# Fitting a nanobody to an NAD(P)-binding domain

How do you grip a surface where hydrophobic side chains, exposed backbone and charges of both signs lie close together? Covering the greasy parts is favorable, but every polar group that loses its water needs a new partner. That is the problem posed by a patch of helices and loops on our target, an NAD(P)-binding domain-containing protein from Dikarya.

Here is the target: MSVSILLLGATGASGLAFIQAALSQPNPPKLTLYVRSRAKLPAGIEGQTRVVEGSLTDKDALLKAMDGVDTVVSVLGAYITLSAFVFRTTTTPIADSFPHILAAMRAKGAKRIFALSTPSFSPDPAEVFPLKWKVMGAMPKIVVPQGNAEMVAIGKAVSAADDLDWTVFRVPHLTDESADLPVAAGLLGPEYKGTGDLSRPSMAKWILKEIEEGEWVKKAPVLSNY

And here is the starting nanobody: QVQLVESGGGLVQAGGSLRLSCAASGYTDSILAVGWFRQAPGKEREGVAAMYLALGTRLYADSVKGRFTISRDKGKNTVYLQMDSLKPEDTATYYCAADHRVSDTEVERQWGQGTQVTVSS

Predicted structure:
Amino acid sequence: MSVSILLLGATGASGLAFIQAALSQPNPPKLTLYVRSRAKLPAGIEGQTRVVEGSLTDKDALLKAMDGVDTVVSVLGAYITLSAFVFRTTTTPIADSFPHILAAMRAKGAKRIFALSTPSFSPDPAEVFPLKWKVMGAMPKIVVPQGNAEMVAIGKAVSAADDLDWTVFRVPHLTDESADLPVAAGLLGPEYKGTGDLSRPSMAKWILKEIEEGEWVKKAPVLSNY
Amino acid sequence: QVQLVESGGGLVQAGGSLRLSCAASGYTDSILAVGWFRQAPGKEREGVAAMYLALGTRLYADSVKGRFTISRDKGKNTVYLQMDSLKPEDTATYYCAADHRVSDTEVERQWGQGTQVTVSS
């Protein structure tokens, strides 16, 4: 057994894309799904994965889910839409769960974490936003300010964990297009070749490749198809 | 606004075969995964087989591996469950399900009406 992955956000569109990509690998990882309700999971999943039920505030369930895990993949925040929380712009309940997630990682010896964030979270002062990307980055702040705040806060919380091997992958507009679209990864700048769309299946394959390659440990690349 | 209609259920003797069909209509471009569930009397509904559409990944419950095959005819928007080597334990109502994206991020499951499969010994 080469890799044991805990997936957060497993029942959404990005979670479904990750599950299918992981289980399609020639040597599939051991995959643990942390979900609020197993009823939303695909048929037949229990023979292929380990399922743990719990909320993001359930510290005991998080510790149980972390048993035997070496890598955490979080696609939390990909589901943030307009809601009552949008009108309370100071709260970030999803990001506020990350200290519990990181504590569970430390308690169980998991060191690798992938966390989904937004290009608005830009930890490198050398990064230069082309105009297209400035316009694209402004739209989430205007349309879904609570969701943008969540994703920025997730990036800050995860990238502050100096004792962990983190990657904060920053995503633009997500699509359901082909898994075979190429993925650019890197800092924004004049030569960044990404178009501003990222298919969820190609994102999932990129994460699985990066788990093996480790090129982006303690970095926050923007991902995009090109 | 996806609608699913199952067919192909019936009575069959142990060791026999049936093929279930599930025709999808409405806005099918948003479908990310399709699958089959079953529910025997007095038991909870359980997953039988699933197919993820982006990569074609297929999943099966351990109790049906090697006997059941999920497949899809993309041109007809139809999902099939080929059930071979049927056992009395396979007796249940079989439901088709489609997981479809209803917003930029949210996934919801749509169910068919169910079709009865009865396997006699």

Every structure and outcome you will meet is a computed prediction, with no experiment behind it. Numbering runs sequentially along each chain and follows no antibody scheme. Each step makes one replacement in the parent, meaning the best design so far.

## 1. Leu55Thr

If you make Leu55Thr in this binder, predicted binding goes down sharply. In CDR2, Leu55 rests against the target's Gln20, Ala21 and Ala179, and its backbone hydrogen-bonds to Gln20. With threonine, no reliable complex emerges, perhaps because a shorter, more polar side chain cannot cover that patch. We keep leucine.

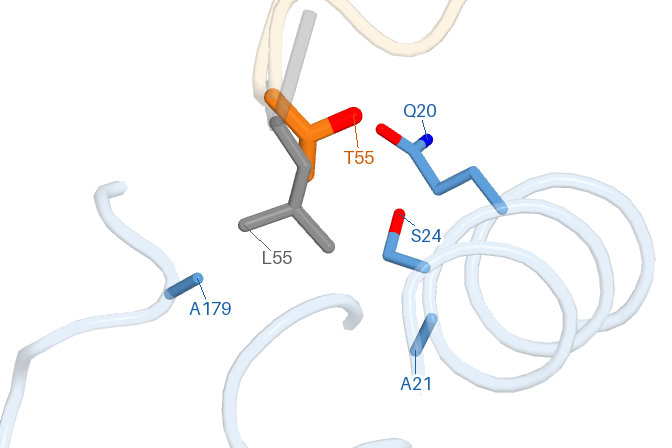
Leu55Thr laid onto the parent's pose, with the old side chain gray, the new one orange, and target residues Gln20, Ala21, Ser24 and Ala179 blue. These views use one predicted model apiece and draw its polar contacts as dashes; the text counts only contacts that most of the models share.

## 2. Arg109Phe

For Arg109Phe, the predicted outcome is a large loss of affinity. This CDR3 arginine hydrogen-bonds to the target backbone at Ala39 and Leu41. A phenyl ring has no donors to offer those carbonyls, which may be why the variant cannot be placed with confidence. Arginine stays.

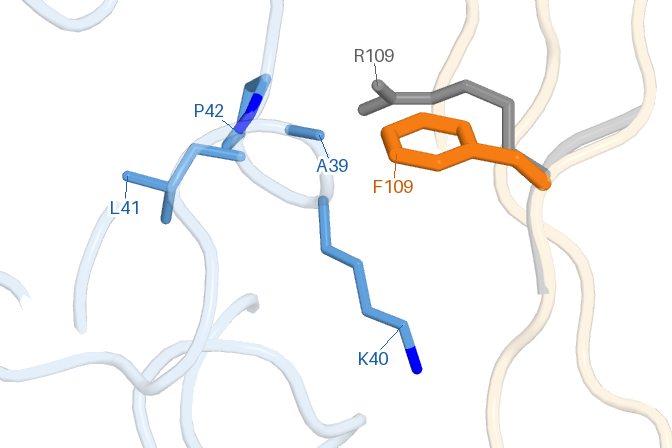
Arg109Phe overlaid on the parent's pose, beside target residues Ala39, Lys40, Leu41 and Pro42.

## 3. Thr57Pro

The Thr57Pro variant is predicted to bind far less avidly than the parent. Thr57, in CDR2, hydrogen-bonds to the target's Ser24 and Gln20 backbone. Proline lacks both the hydroxyl and the amide hydrogen, and it constrains the chain. Any of these could explain why its binding mode is uncertain, and we leave it behind.

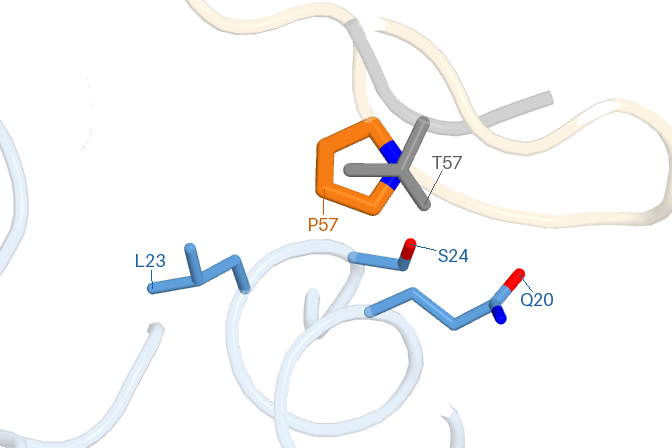
Thr57Pro laid onto the parent's pose, near target residues Gln20, Leu23 and Ser24.

## 4. Val107Ile

Next comes Val107Ile, and modelled binding worsens. Both side chains, in CDR3, touch the target's Gly12, Ala13 and Leu16, so the contacts do not explain the loss. Space may simply be tight. We retain valine.

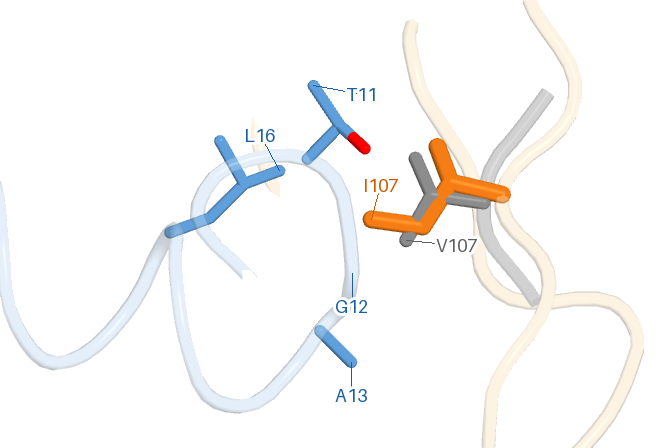
Val107Ile with target residues Thr11, Gly12, Ala13 and Leu16.

## 5. Leu32Asn

If Leu32Asn goes ahead, the parent is expected to be much the better binder. Leu32, in CDR1, lies against the target's Ala13 and Asp176, whereas the variant finds no convincing fit. Asparagine is roughly similar in size, so the cost of burying a polar amide is a plausible cause. Leucine remains.

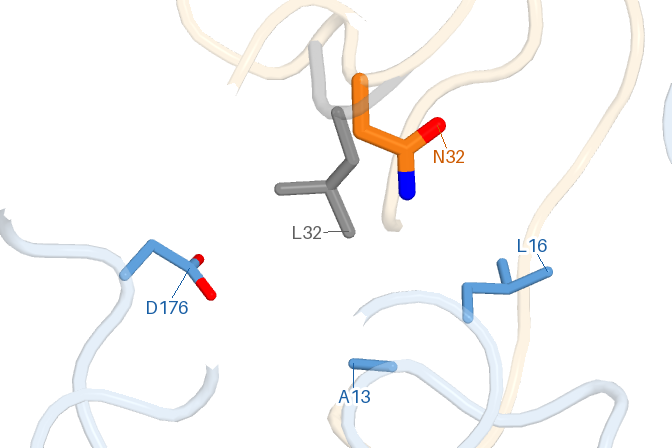
Leu32Asn with target residues Ala13, Leu16 and Asp176.

## 6. Thr105Pro

Computed affinity after Thr105Pro stands below that of the parent. At this CDR3 position, proline preserves threonine's backbone hydrogen bond with target Ala13 and its packing against Ala78, and also reaches Tyr79. Elsewhere, though, the binder's Ala54 loses its backbone hydrogen bond to target Gln20. A stiffer loop may shift the whole nanobody, and we stay with threonine.

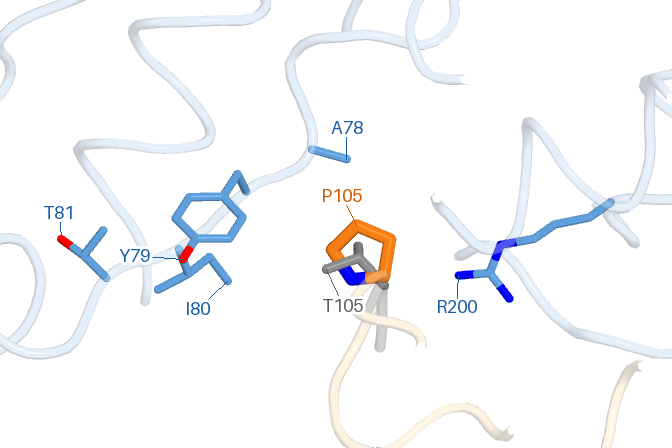
Thr105Pro with target residues Ala78, Tyr79, Ile80, Thr81 and Arg200.

## 7. Ala50Val

Make Ala50Val, and predicted binding falls steeply. Ala50, in CDR2, meets the target's Ala43, one small side chain against another. The valine variant has no dependable placement, suggesting that there is little room for branching. Alanine is kept.

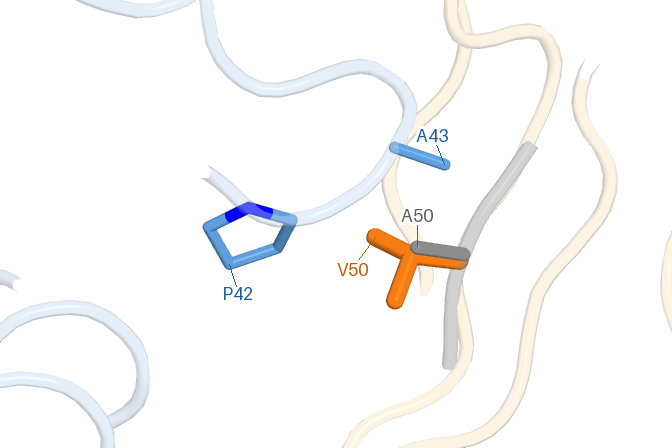
Ala50Val with target residues Pro42 and Ala43.

## 8. Leu59Tyr

For Leu59Tyr, the prediction is a major loss of affinity. Leu59, in CDR2, nestles among the target's Leu23, Gly44, Ile45 and Gln48. Tyrosine leaves the complex poorly defined, possibly because its long, flat ring fits badly where a compact aliphatic group sat. The parent stands.

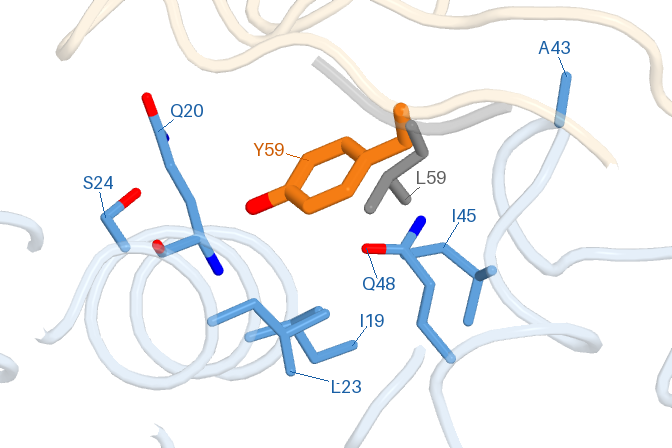
Leu59Tyr among target residues including Leu23, Ile45 and Gln48.

## 9. Arg101Pro

The Arg101Pro variant is expected to bind much less avidly than the parent. Arg101, in CDR3, touches target Ala13 and forms a salt bridge with Asp176, although it also sits near the target's positive Arg200. Proline gives no trustworthy pose. It removes the charge and restricts the loop, and we cannot separate those effects. We keep arginine.

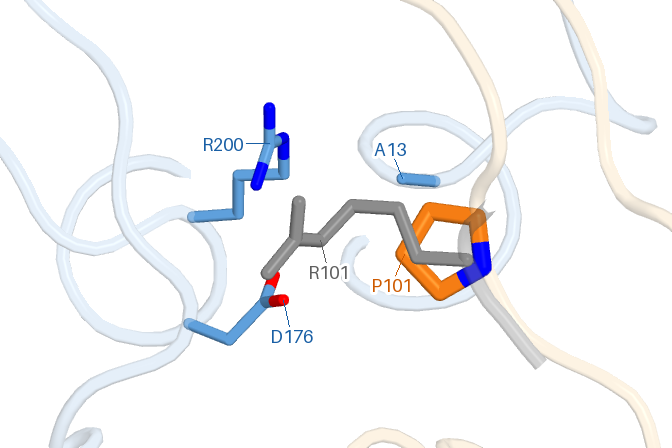
Arg101Pro overlaid on the parent's pose, with target residues Ala13, Asp176 and Arg200.

## 10. Asp99Ser

Now it is the turn of Asp99Ser, and modelled binding worsens greatly. Asp99, in CDR3, has no steady contact with the target, yet the serine variant cannot be reliably positioned. Contacts offer no explanation, though aspartate might support the loop's shape from within. It stays.

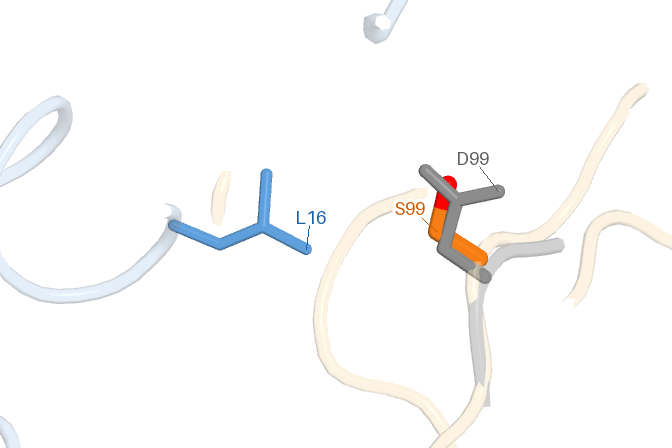
Asp99Ser with target residue Leu16.

## 11. Asp104Glu

If Asp104Glu goes ahead, the parent is predicted to be outperformed. Asp104, in CDR3, hydrogen-bonds through its backbone to target Arg200. Glutamate instead forms a salt bridge with that arginine, hydrogen-bonds to both the side chain and backbone of target Ser14, and pairs backbone to backbone with Ala13. One extra methylene apparently brings the same charge within reach of several partners. This variant becomes the parent.

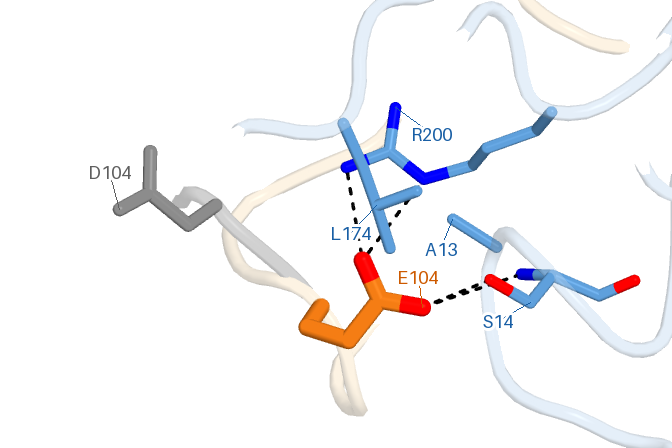
Asp104Glu with the old binder laid onto the new pose, beside target residues Ala13, Ser14, Leu174 and Arg200.

## 12. Tyr52Phe

Predicted affinity after Tyr52Phe stands far above that of the parent. There, Tyr52 of CDR2 contacts the target's Ile19, Gln20 and Pro42. Phenylalanine holds these and adds Leu16, while the binder's Thr57 gives up its hydrogen bond to target Ser24. Removing the hydroxyl probably lets the ring settle into largely nonpolar surroundings without burying an unpaired polar group. We carry Phe52 forward alongside Glu104.

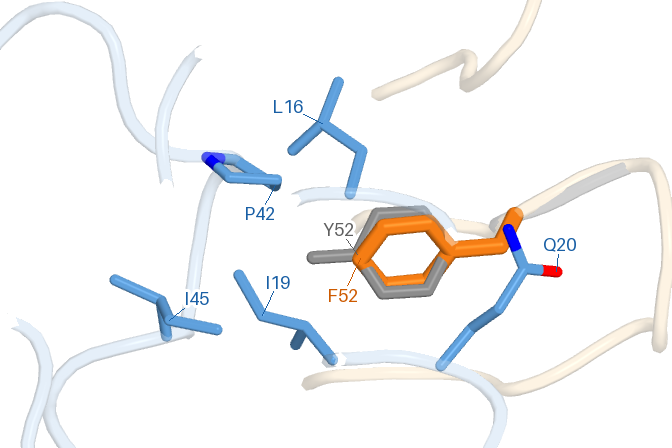
Tyr52Phe with target residues Leu16, Ile19, Gln20, Pro42 and Ile45.

## 13. Phe52Asn

If you make Phe52Asn, computed binding drops a long way. We lose the ring that lay against target Leu16, Ile19, Gln20 and Pro42, and no clear binding mode remains. Together with the tyrosine comparison, this suggests that the pocket prefers nonpolar bulk. Phenylalanine is retained.

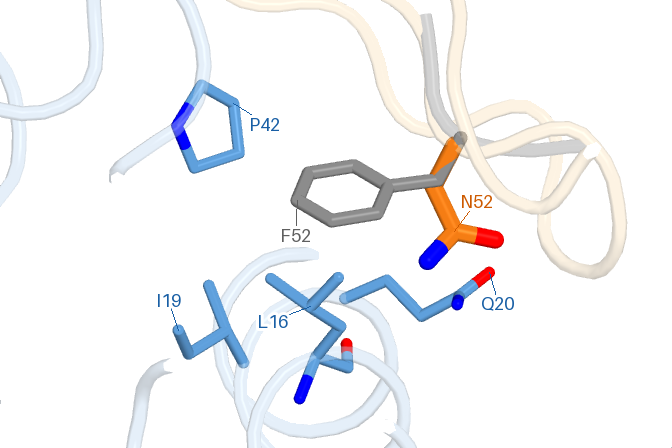
Phe52Asn laid onto the parent's pose, with target residues Leu16, Ile19, Gln20 and Pro42.

## 14. Arg101Glu

For Arg101Glu, the predicted outcome is a severe loss of affinity. Reversing the charge could ease repulsion from target Arg200, but it also replaces the salt bridge to Asp176 with a meeting of two acids. The variant's placement is unresolved. Since proline also fares badly, that bridge seems valuable, and arginine remains.

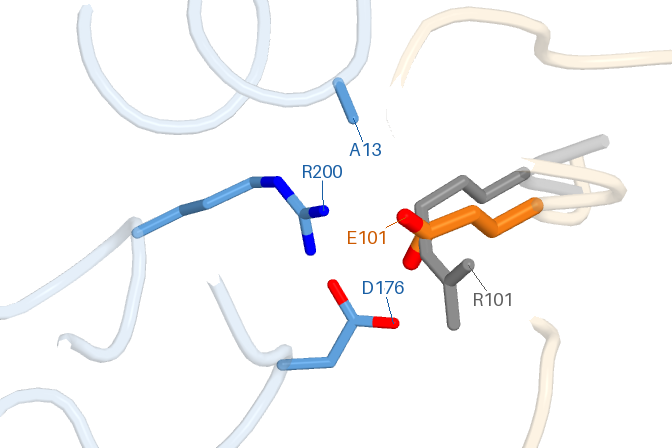
Arg101Glu overlaid on the parent's pose, near target residues Ala13, Asp176 and Arg200.

## 15. Arg109Glu

The Arg109Glu variant is predicted to bind far more weakly than the parent. Arg109 now hydrogen-bonds to the target backbone at Ala39, Lys40 and Leu41, while glutamate yields no credible complex. Like phenylalanine, it cannot donate to those carbonyls, which points to a shared cause. We discard it.

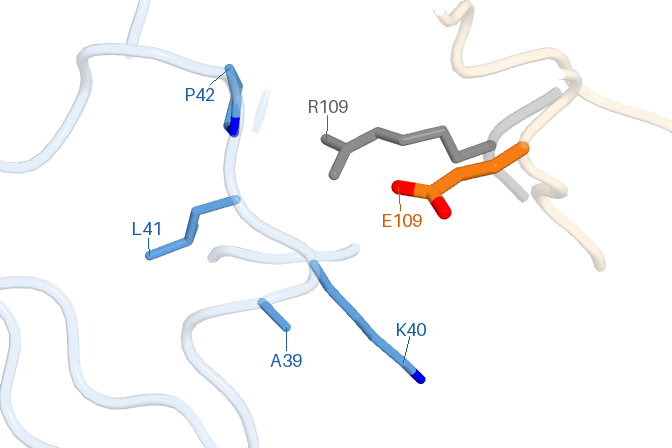
Arg109Glu laid onto the parent's pose, beside target residues Ala39, Lys40, Leu41 and Pro42.

## 16. Val107Tyr

Here the replacement is Val107Tyr, and modelled binding worsens markedly. Valine touches target Gly12 and Leu16; tyrosine adds Thr11 and a hydrogen bond to the Lys40 backbone. But the binder's Glu104 loses its bonds to target Ala13 and the Ser14 side chain. Contacts from the starting design return: binder Leu32 with target Asp176, the Glu104 backbone with Arg200, and Thr105 with Ala13. As with isoleucine, extra bulk seems unwelcome, here perhaps displacing the loop. Valine stays.

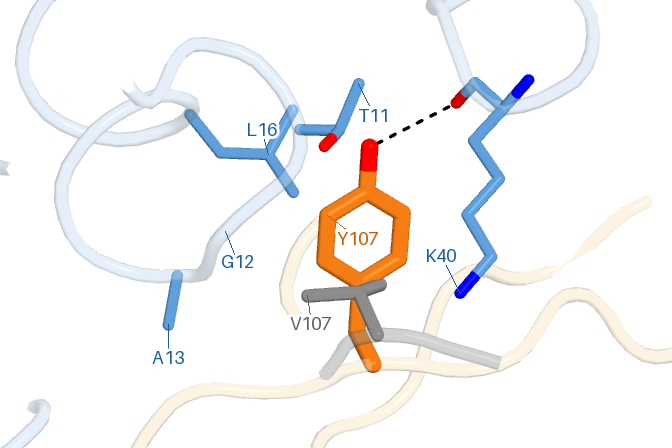
Val107Tyr with target residues Thr11, Gly12, Ala13, Leu16 and Lys40.

## What this target asks of a binder

The best design is Tyr52Phe + Asp104Glu, which has a confidently modelled interface and is predicted to bind far better than the start.

Its sequence is: QVQLVESGGGLVQAGGSLRLSCAASGYTDSILAVGWFRQAPGKEREGVAAMFLALGTRLYADSVKGRFTISRDKGKNTVYLQMDSLKPEDTATYYCAADHRVSETEVERQWGQGTQVTVSS

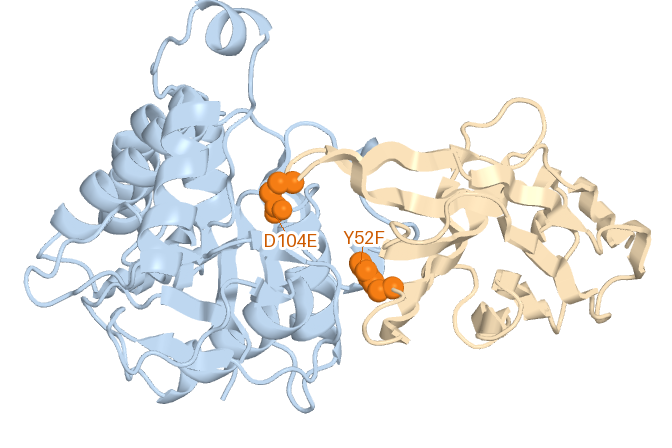
The whole final complex, with the target pale blue, the binder pale orange, and the Tyr52Phe + Asp104Glu side chains as orange spheres.

In CDR2, the predictions favor closely fitted hydrophobic groups: Phe52 against target Leu16, Ile19 and Pro42, supported by leucines at 55 and 59 and a small alanine at 50. Thr57 adds a hydrogen bond to the target's Gln20 backbone, and in CDR1, Leu32 covers target Ala13.

In CDR3, they favor charged side chains with enough reach: Glu104 for target Ser14 and Arg200, Arg101 for target Asp176, and Arg109 for the target backbone from Ala39 to Leu41. They also favor a compact valine at 107, and keeping Asp99 despite its lack of steady contact.

They argue against polar groups at binder positions 32, 52 and 55, added bulk at 50, 59 and 107, proline at 57, 101 and 105, and giving up either arginine. In these models, an added contact can come with a weaker binder, so check what each replacement does to the rest of the interface.